The target was an AraC family transcriptional regulator from Bacillota, possibly just one domain of it: MHPIEQLLANNNTTTTDVESNTRLKEGSLQKIIDKDIRTSDISLRILSQIAIFLNTGADIIAKQLSDIEVVSDLVFLIED

The starting binder was an antibody Fv, with heavy chain H: and light chain L:, each numbered straight through from its first residue: VH: QVQLQQSGAELARPGASVKLSCKASGYTFTGHSIQWLKQRPGQGLEWIGAIAPGSGYTKFTQKFKDKATLTADKSSTTAYMQLSSLASEDSAVYYCARLVTKDDDKTYWGQGTTLTVSS VL: QAVVTQESALTTSPGETVTLTCRSSTGAVGLGYDANWVQEKPDHLFTGLIGGTSNRTPGVPARFSGSLIGDKAALIITGAQTEDEAIYFCALSIALTSVFGGGTKLTVL

Folding the sequences together gives this model.
């Protein structure tokens, strides 16, 4: 599960809800997920829109995504 | 033709609960949020909160977090607001609205529901 | 958090162009906020006019338009009519959150 998917699920929401209620275009978060874009390559514009939707800071979103990504990377290495 | 049709006037006693409805038609219900507002006589509009009907995700003003509960029924395309522990200050007209959060959309308002709380 | 400020009252005459403004305490309106304008007439009659800063709701007369002017949202009534005498509220919305201004009472004499 991509870190964005996990973050939104942890907050009881969806990529569709975020896209429908922010300035993000339909499918923009799904493209990040489909291309498996690393947290470090996600633009501040996208992080800011997720943060606004979740009523928090872009810095907090970036840290949460990074933490999820690190755990996911460790699980992948163990199962390989 | 987008339409938000609200339920009829309510009369309640202090301490009771009431559930107000907002029936949406003319658009894809899960594609837009429903926002709720309060207006007391002689006062401006207060924003209560909003719901994203797809997941049921909600936001509230701090004042209303423990007063209001927002839900949505996708099968009937109806949003609901329940108000609990009613008091005289809850007497007001309540509106549901589709307020624009994207720059290519239009705003639509329900006709309002009058709530009177009296002993 | 954000405070939305509107003129408390404006007076105009039939046929005149009048501009109502809406500003946020937290910065320029065009930076992430969408302006919504609604008209209130007597007996709590609310009519949505403009959403997305400039998108007129179907059925709203063409004399109503919306735009950004500097760091503010604006509702422009081109050729005001006596029936336009009303209270006009602005809401600045971002994500699922909206903040309402105090409303502008427009008098048409």

Every structure and every ranking here came out of computation; nothing was tested at the bench.

## Mutant 1: H:A52I

The first mutation, H:A52I, sat in CDR-H2. In the starting design, our first reference, the small A52 side chain rested against target D17 and reached nothing else.

Within the binder, the H:A52I change was predicted to increase its affinity for the target, so this mutant became the new reference.

In the model, I52 kept D17 and added target F53. Around it, H:T101 gained an H-bond to target N21, while H:S33 lost its own to N21 and L:D34 lost its salt bridge with target R23. The likely reason for the gain is size: isoleucine offers more nonpolar surface to the F53 ring than alanine can.

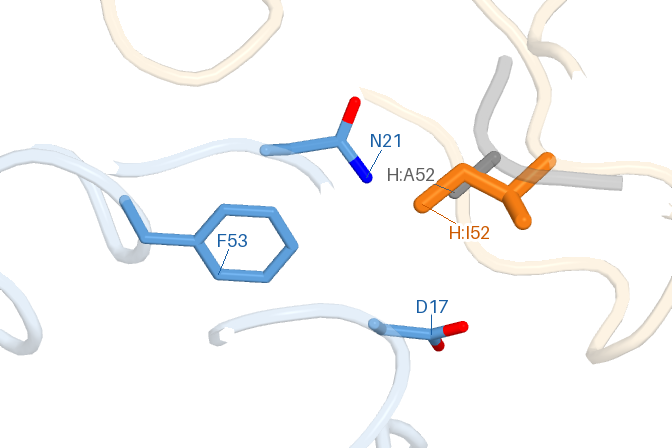
H:A52I beside target D17, N21 and F53, with the old side chain in gray, the new one in orange and the target in blue. Each close-up shows one of several predicted models, with close polar atoms joined by dashes; the text goes by what most predictions agree on, which may be fewer bonds.

## Mutant 2: H:Y57R with L:G32A

Next came two mutations on the reference. H:Y57, in CDR-H2, packed against target T13 and F53. L:G32, in CDR-L1, only grazed target R23.

With H:Y57R and L:G32A in place, the binder was predicted to underperform the reference by a wide margin, and the reference stayed.

The model could not place either new residue dependably, so there were no new contacts to read. Swapping an aromatic ring for a charged chain beside F53 probably hurt, but this pair alone couldn't tell us how much L:G32A contributed.

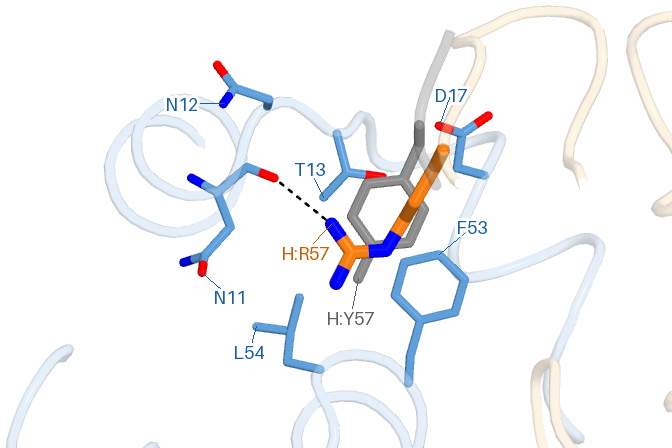
H:Y57R near target T13, F53 and L54.

## Mutant 3: L:G30S with L:A95R

Then two light-chain mutations. L:G30, in CDR-L1, made a backbone H-bond to target R23. L:A95, in CDR-L3, shared a backbone-to-backbone H-bond with target N21 and packed against I52 and F53.

Now, when it came to L:G30S with L:A95R, predicted binding to the target got much worse. The reference held.

Again, neither new side chain settled into a position the model could trust. Arginine is far larger than alanine and carries a charge, so a poor fit against I52 and F53 is a reasonable suspicion. The two mutations were never separated, though.

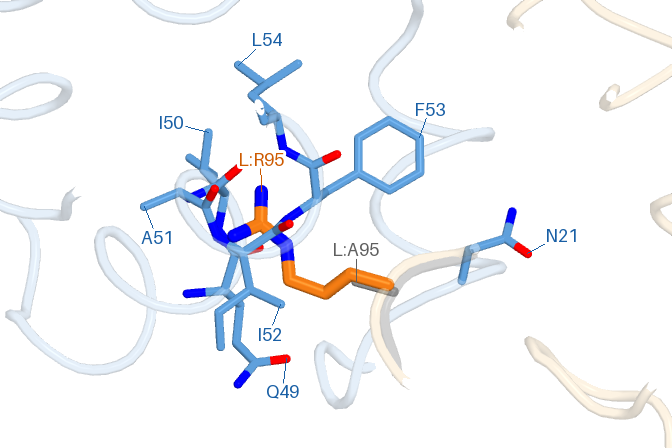
L:A95R laid onto the earlier design's pose, near target N21, I52 and F53.

## Mutant 4: H:S55G with H:K102L

Back to the heavy chain. H:S55, in CDR-H2, made an H-bond to target D17. H:K102, in CDR-H3, had a side chain that H-bonded to the backbone of target E19, T22 and L24 while lying against S20 and T22.

Within the binder, the H:S55G and H:K102L change was predicted to decrease its affinity for the target sharply, and it was not carried forward.

G55 was left just brushing target N12, with the D17 H-bond gone. L102 still packed, on S20, N21 and T22, but made none of the lysine's H-bonds. That fits simple chemistry: neither a glycine nor a leucine side chain can H-bond. Which loss cost more, we can't say.

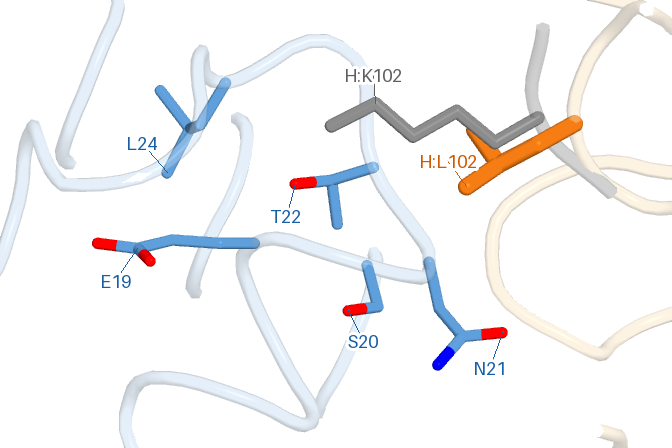
H:K102L near target E19, S20, T22 and L24.

## Mutant 5: H:S33N

A single mutation this time, in CDR-H1. In the reference, H:S33 had no lasting contact with the target.

With H:S33N in place, the binder was predicted to match the reference, which stayed as it was.

N33 did pick up an H-bond to target N21. Elsewhere, L:L96 in CDR-L3 lost its packing on target F53. One gain and one loss may have roughly cancelled, which would explain the flat result.

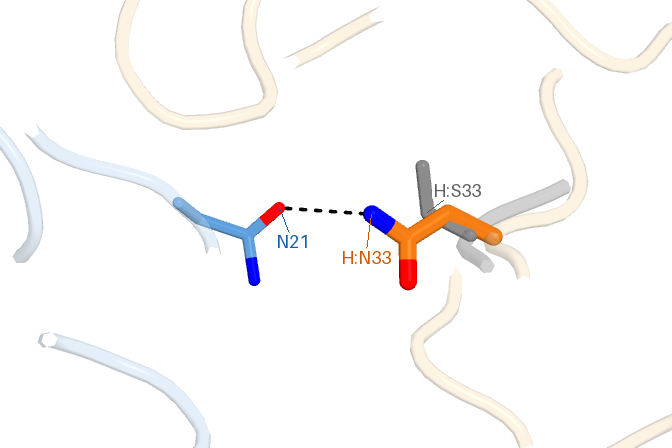
H:S33N beside target N21.

## Mutant 6: H:Y57R with L:G32N

Here H:Y57R returned with a different partner. As before, H:Y57 packed on target T13 and F53, and L:G32 touched R23 only lightly.

Now, when it came to H:Y57R with L:G32N, predicted binding to the target got far worse, and the reference was kept.

Once more the model gave no trustworthy placement for either new residue. The shared mutation in the two failed pairs was H:Y57R, which points suspicion at the lost aromatic ring, though it had still not been tried alone.

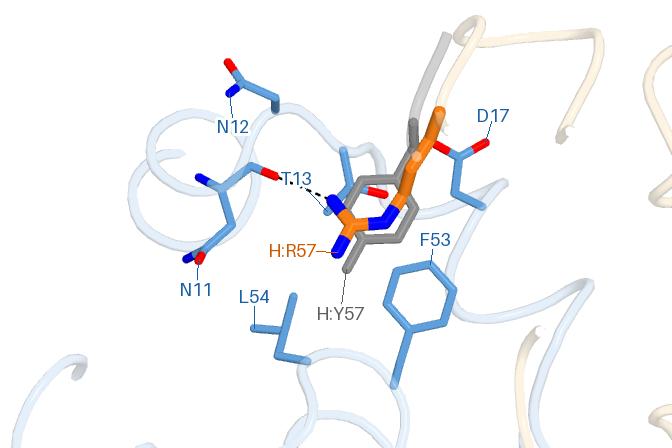
H:Y57R, from the pair with L:G32N, near target T13, F53 and L54.

## Mutant 7: H:I52F with L:L31F

Both mutations here brought in phenylalanine. H:I52 packed on target D17 and F53. L:L31, in CDR-L1, made only passing contact with R23.

Within the binder, the H:I52F and L:L31F change was predicted to decrease its affinity for the target by a large amount. The reference did not move.

F52 left D17 and F53 and packed on target S20 and N21 instead, while F31 had no steady contact. L:D34 regained its salt bridge with R23, but H:T101 lost its H-bond to N21, and H:K102 lost the one to the L24 backbone. Perhaps the phenylalanine ring was too big for the space I52 had filled, although L:L31F can't be ruled out as a contributor.

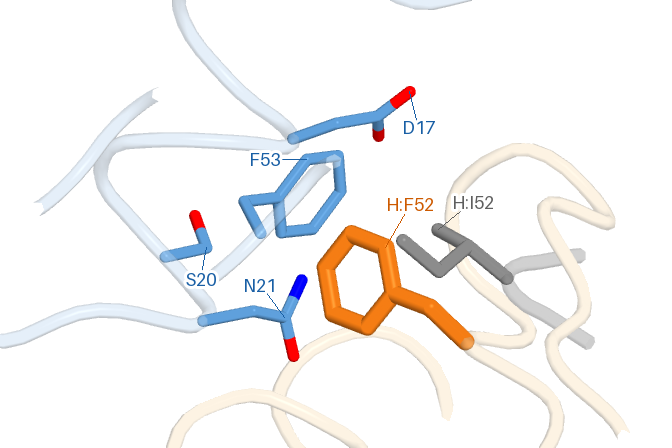
H:I52F near target D17, S20, N21 and F53.

## Mutant 8: H:I52V

The same heavy-chain position, now on its own and going smaller. The reference I52 was still packing on target D17 and F53.

With H:I52V in place, the binder was predicted to underperform the reference, so I52 stayed.

V52 made only slight contact with target D17 and N21, and F53 was no longer within its reach. Valine is nonpolar too, but one carbon shorter, so the loss was probably about size rather than polarity.

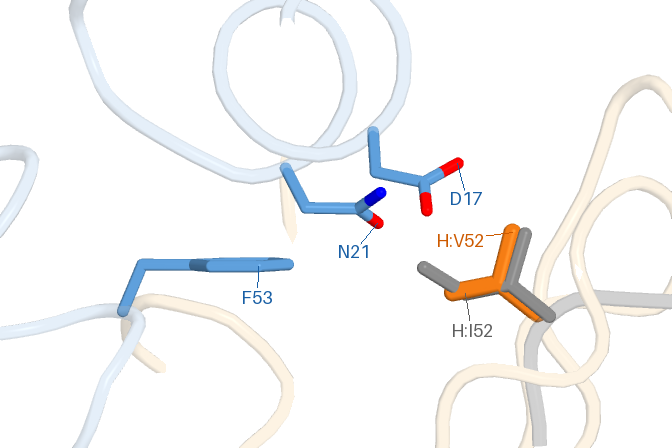
H:I52V near target D17, N21 and F53.

## Mutant 9: L:L31V

Over to CDR-L1, where L:L31 touched target R23 only in passing.

Now, when it came to L:L31V, predicted binding to the target stayed where it was, and so did the reference.

V31 made no steady contact at all. The leucine side chain had been doing little there, so trimming it plausibly cost little.

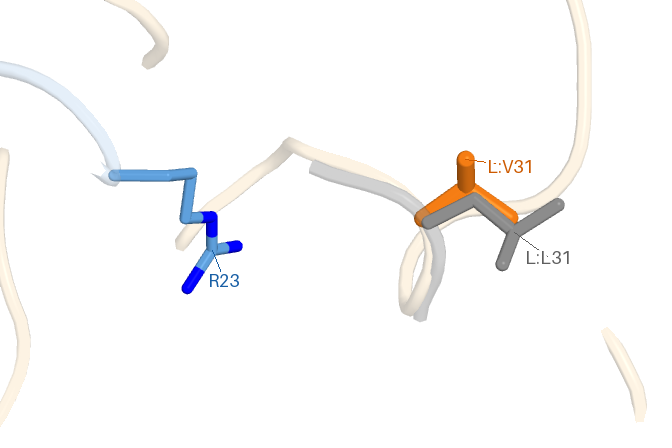
L:L31V near target R23.

## Mutant 10: H:Y57V

This mutant tested position 57 by itself. The reference Y57 packed its ring on target T13 and F53.

Within the binder, the H:Y57V change was predicted to decrease its affinity for the target greatly, and the reference kept its tyrosine.

V57 could not be positioned with any confidence. Valine is uncharged and nonpolar, so an unwelcome charge can't be the explanation here. The missing aromatic ring, and the bulk that goes with it, is the likelier one.

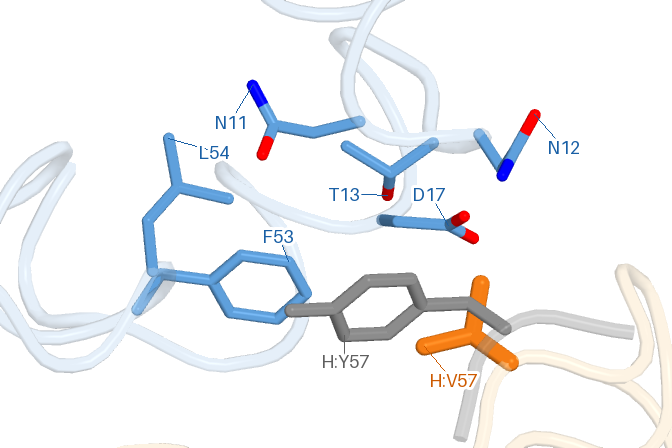
H:Y57V near target T13, F53 and L54.

## Mutant 11: H:Y57F with H:T101V

Two mutations, both removing a hydroxyl. H:Y57 packed on target T13 and F53, and H:T101, in CDR-H3, made an H-bond to target N21.

With H:Y57F and H:T101V in place, the binder was predicted to outperform the reference, and it took over as the new one.

F57 packed on T13 and F53 and now reached L54 as well. V101 gave up the H-bond but packed on N21, and L:D34 recovered its salt bridge with R23. Phenylalanine keeps the ring and is less polar than tyrosine, which may suit F53 and L54. The share owed to each mutation is unknown.

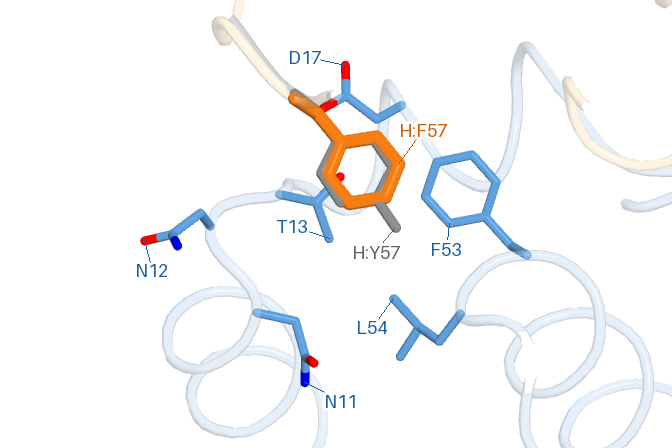
H:Y57F near target T13, F53 and L54.

## Mutant 12: L:G32E with L:I94Q

Two light-chain mutations on the new reference. L:G32 was now making a backbone H-bond to target R23, and L:I94, in CDR-L3, packed on target I52.

Now, when it came to L:G32E with L:I94Q, predicted binding to the target got better, and the pair became part of the reference.

E32 merely skimmed R23, its backbone H-bond gone, while L:G30 and L:L31 each gained a backbone H-bond to R23. Q94 still packed on I52. These contacts don't show which mutation helped, or why.

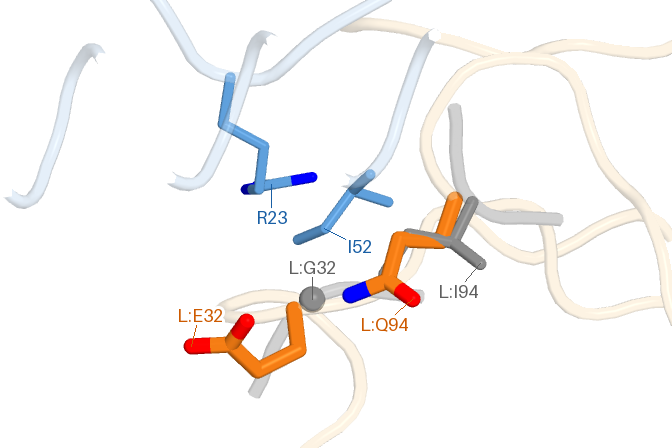
L:G32E and L:I94Q near target R23 and I52.

## Mutant 13: L:L96W

L:L96, in CDR-L3, packed on target N21 and F53. This mutation put a much larger aromatic side chain there.

Within the binder, the L:L96W change was predicted to decrease its affinity for the target severely, so the reference stayed.

W96 still packed on N21 and F53. The differences lay around it: H:I52 gained packing on N21 and H:K59 on N55, but H:K59 lost its H-bond to the F53 backbone and L:A95 lost its packing on F53. The tryptophan was probably bulky enough to disturb its neighbors.

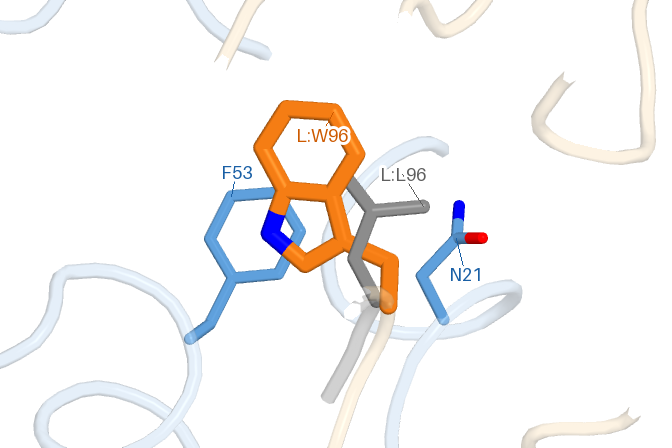
L:L96W near target N21 and F53.

## Mutant 14: L:L31S with L:E32S

Two serines went into CDR-L1. L:L31 was making a backbone H-bond to target R23, and L:E32 lightly touched the same residue.

With L:L31S and L:E32S in place, the binder was predicted to match the reference, which was left unchanged.

S31 kept the backbone H-bond, and S32 kept the light touch. Neither the leucine side chain nor the glutamate's charge seems to have mattered much.

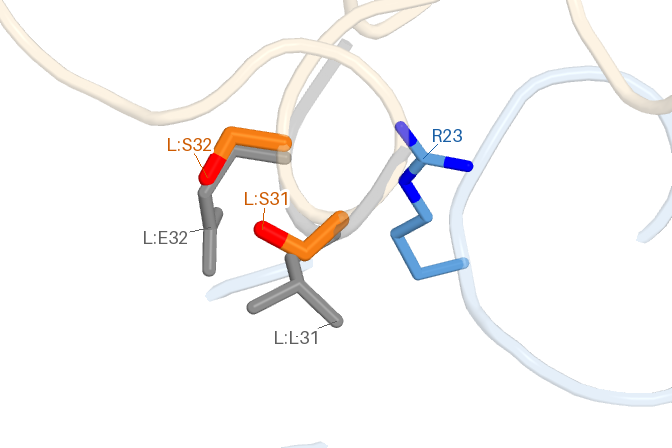
L:L31S and L:E32S near target R23.

## Mutant 15: L:E32R with L:L96M

L:E32 still only skimmed target R23, and L:L96 packed on N21 and F53.

Now, when it came to L:E32R with L:L96M, predicted binding to the target got worse, and neither mutation was kept.

M96 held on to N21 and F53, and R32 touched R23 as lightly as before, but L:L31 lost its backbone H-bond to R23. Two positive charges close together could have repelled each other, though L:L96M may share the blame.

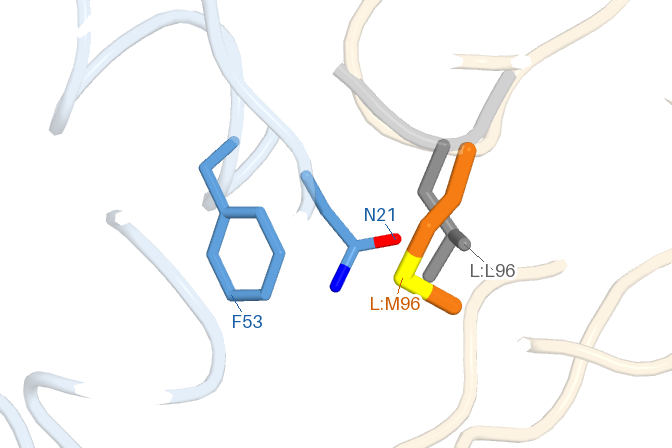
L:L96M near target N21 and F53.

## Mutant 16: L:L96T

Position 96 again, alone, with the reference leucine on target N21 and F53.

Within the binder, the L:L96T change was predicted to decrease its affinity for the target, and the leucine remained.

T96 kept N21 but lost F53. Threonine is smaller and more polar, so it likely had less to offer the ring.

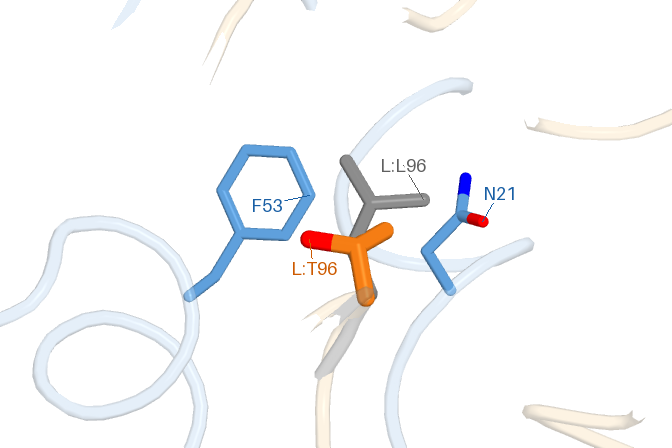
L:L96T near target N21 and F53.

## Mutant 17: H:F57K with H:K59F

These two CDR-H2 mutations put a lysine at 57 and a phenylalanine at 59. H:F57 packed on target T13, F53 and L54, and H:K59's side chain H-bonded to the backbone of I52 and F53.

With H:F57K and H:K59F in place, the binder was predicted to underperform the reference by a wide margin, and it was set aside.

K57 H-bonded to the N11 backbone and packed on T13, and F59 packed on F53. Gone were the ring at 57, the lysine H-bonds from 59 and L:L96's packing on F53. Ring and charge were apparently not interchangeable between these two positions.

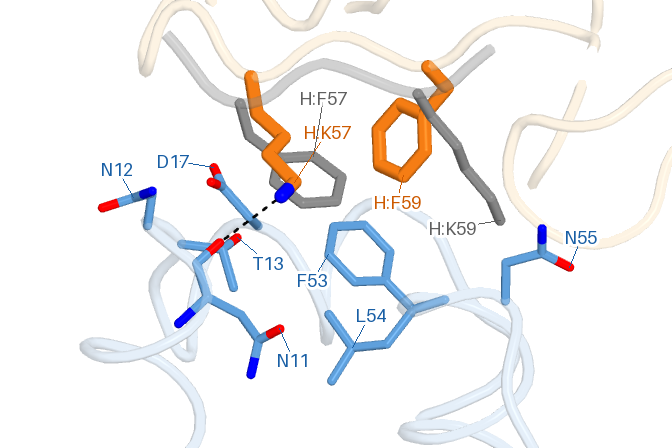
H:F57K and H:K59F near target N11, T13, I52-adjacent F53, L54 and N55.

## Where it ended

The best design was the reference left standing after mutant 12. It carried H:A52I, H:Y57F, H:T101V, L:G32E and L:I94Q, and was predicted to be far better than the start: VH: QVQLQQSGAELARPGASVKLSCKASGYTFTGHSIQWLKQRPGQGLEWIGAIIPGSGFTKFTQKFKDKATLTADKSSTTAYMQLSSLASEDSAVYYCARLVVKDDDKTYWGQGTTLTVSS VL: QAVVTQESALTTSPGETVTLTCRSSTGAVGLEYDANWVQEKPDHLFTGLIGGTSNRTPGVPARFSGSLIGDKAALIITGAQTEDEAIYFCALSQALTSVFGGGTKLTVL

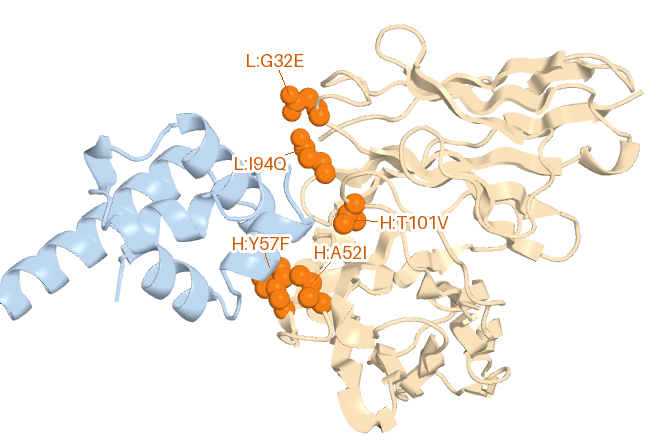
The whole final complex, target in pale blue and binder in pale orange, with the side chains that differ from the start as orange spheres.

## What this target wants from a binder

The predictions favored a nonpolar cluster around target F53. At H:57 they favored an aromatic side chain: valine alone was far worse, and arginine and lysine failed in pairs. At H:52 they favored isoleucine, with alanine and valine too small and phenylalanine perhaps too large. At L:96 leucine did best; threonine and tryptophan each lost ground alone, and methionine did so alongside another mutation. L:A95 looked best left small, though arginine was tried there only with L:G30S.

Around that cluster, polar groups mattered. The predictions favored lysine at H:59 and H:102, where the side chains H-bonded to target backbone, and serine at H:55, facing D17. Replacements at all three were tested only in pairs, so their separate weights remain open. L:D34 supplied a negative charge to R23 and was never mutated.

Other positions were more forgiving. H:33 accepted asparagine, and L:31 accepted valine, or serine alongside L:E32S, with little change. L:32 seemed not to need its glutamate, but arginine near R23 looks unwise. Valine at H:101 and glutamine at L:94 each arrived in a winning pair, so their own value is unproven.

What the predictions advise against is removing the ring at H:57, placing charge against F53, or overfilling the spaces at H:52 and L:96.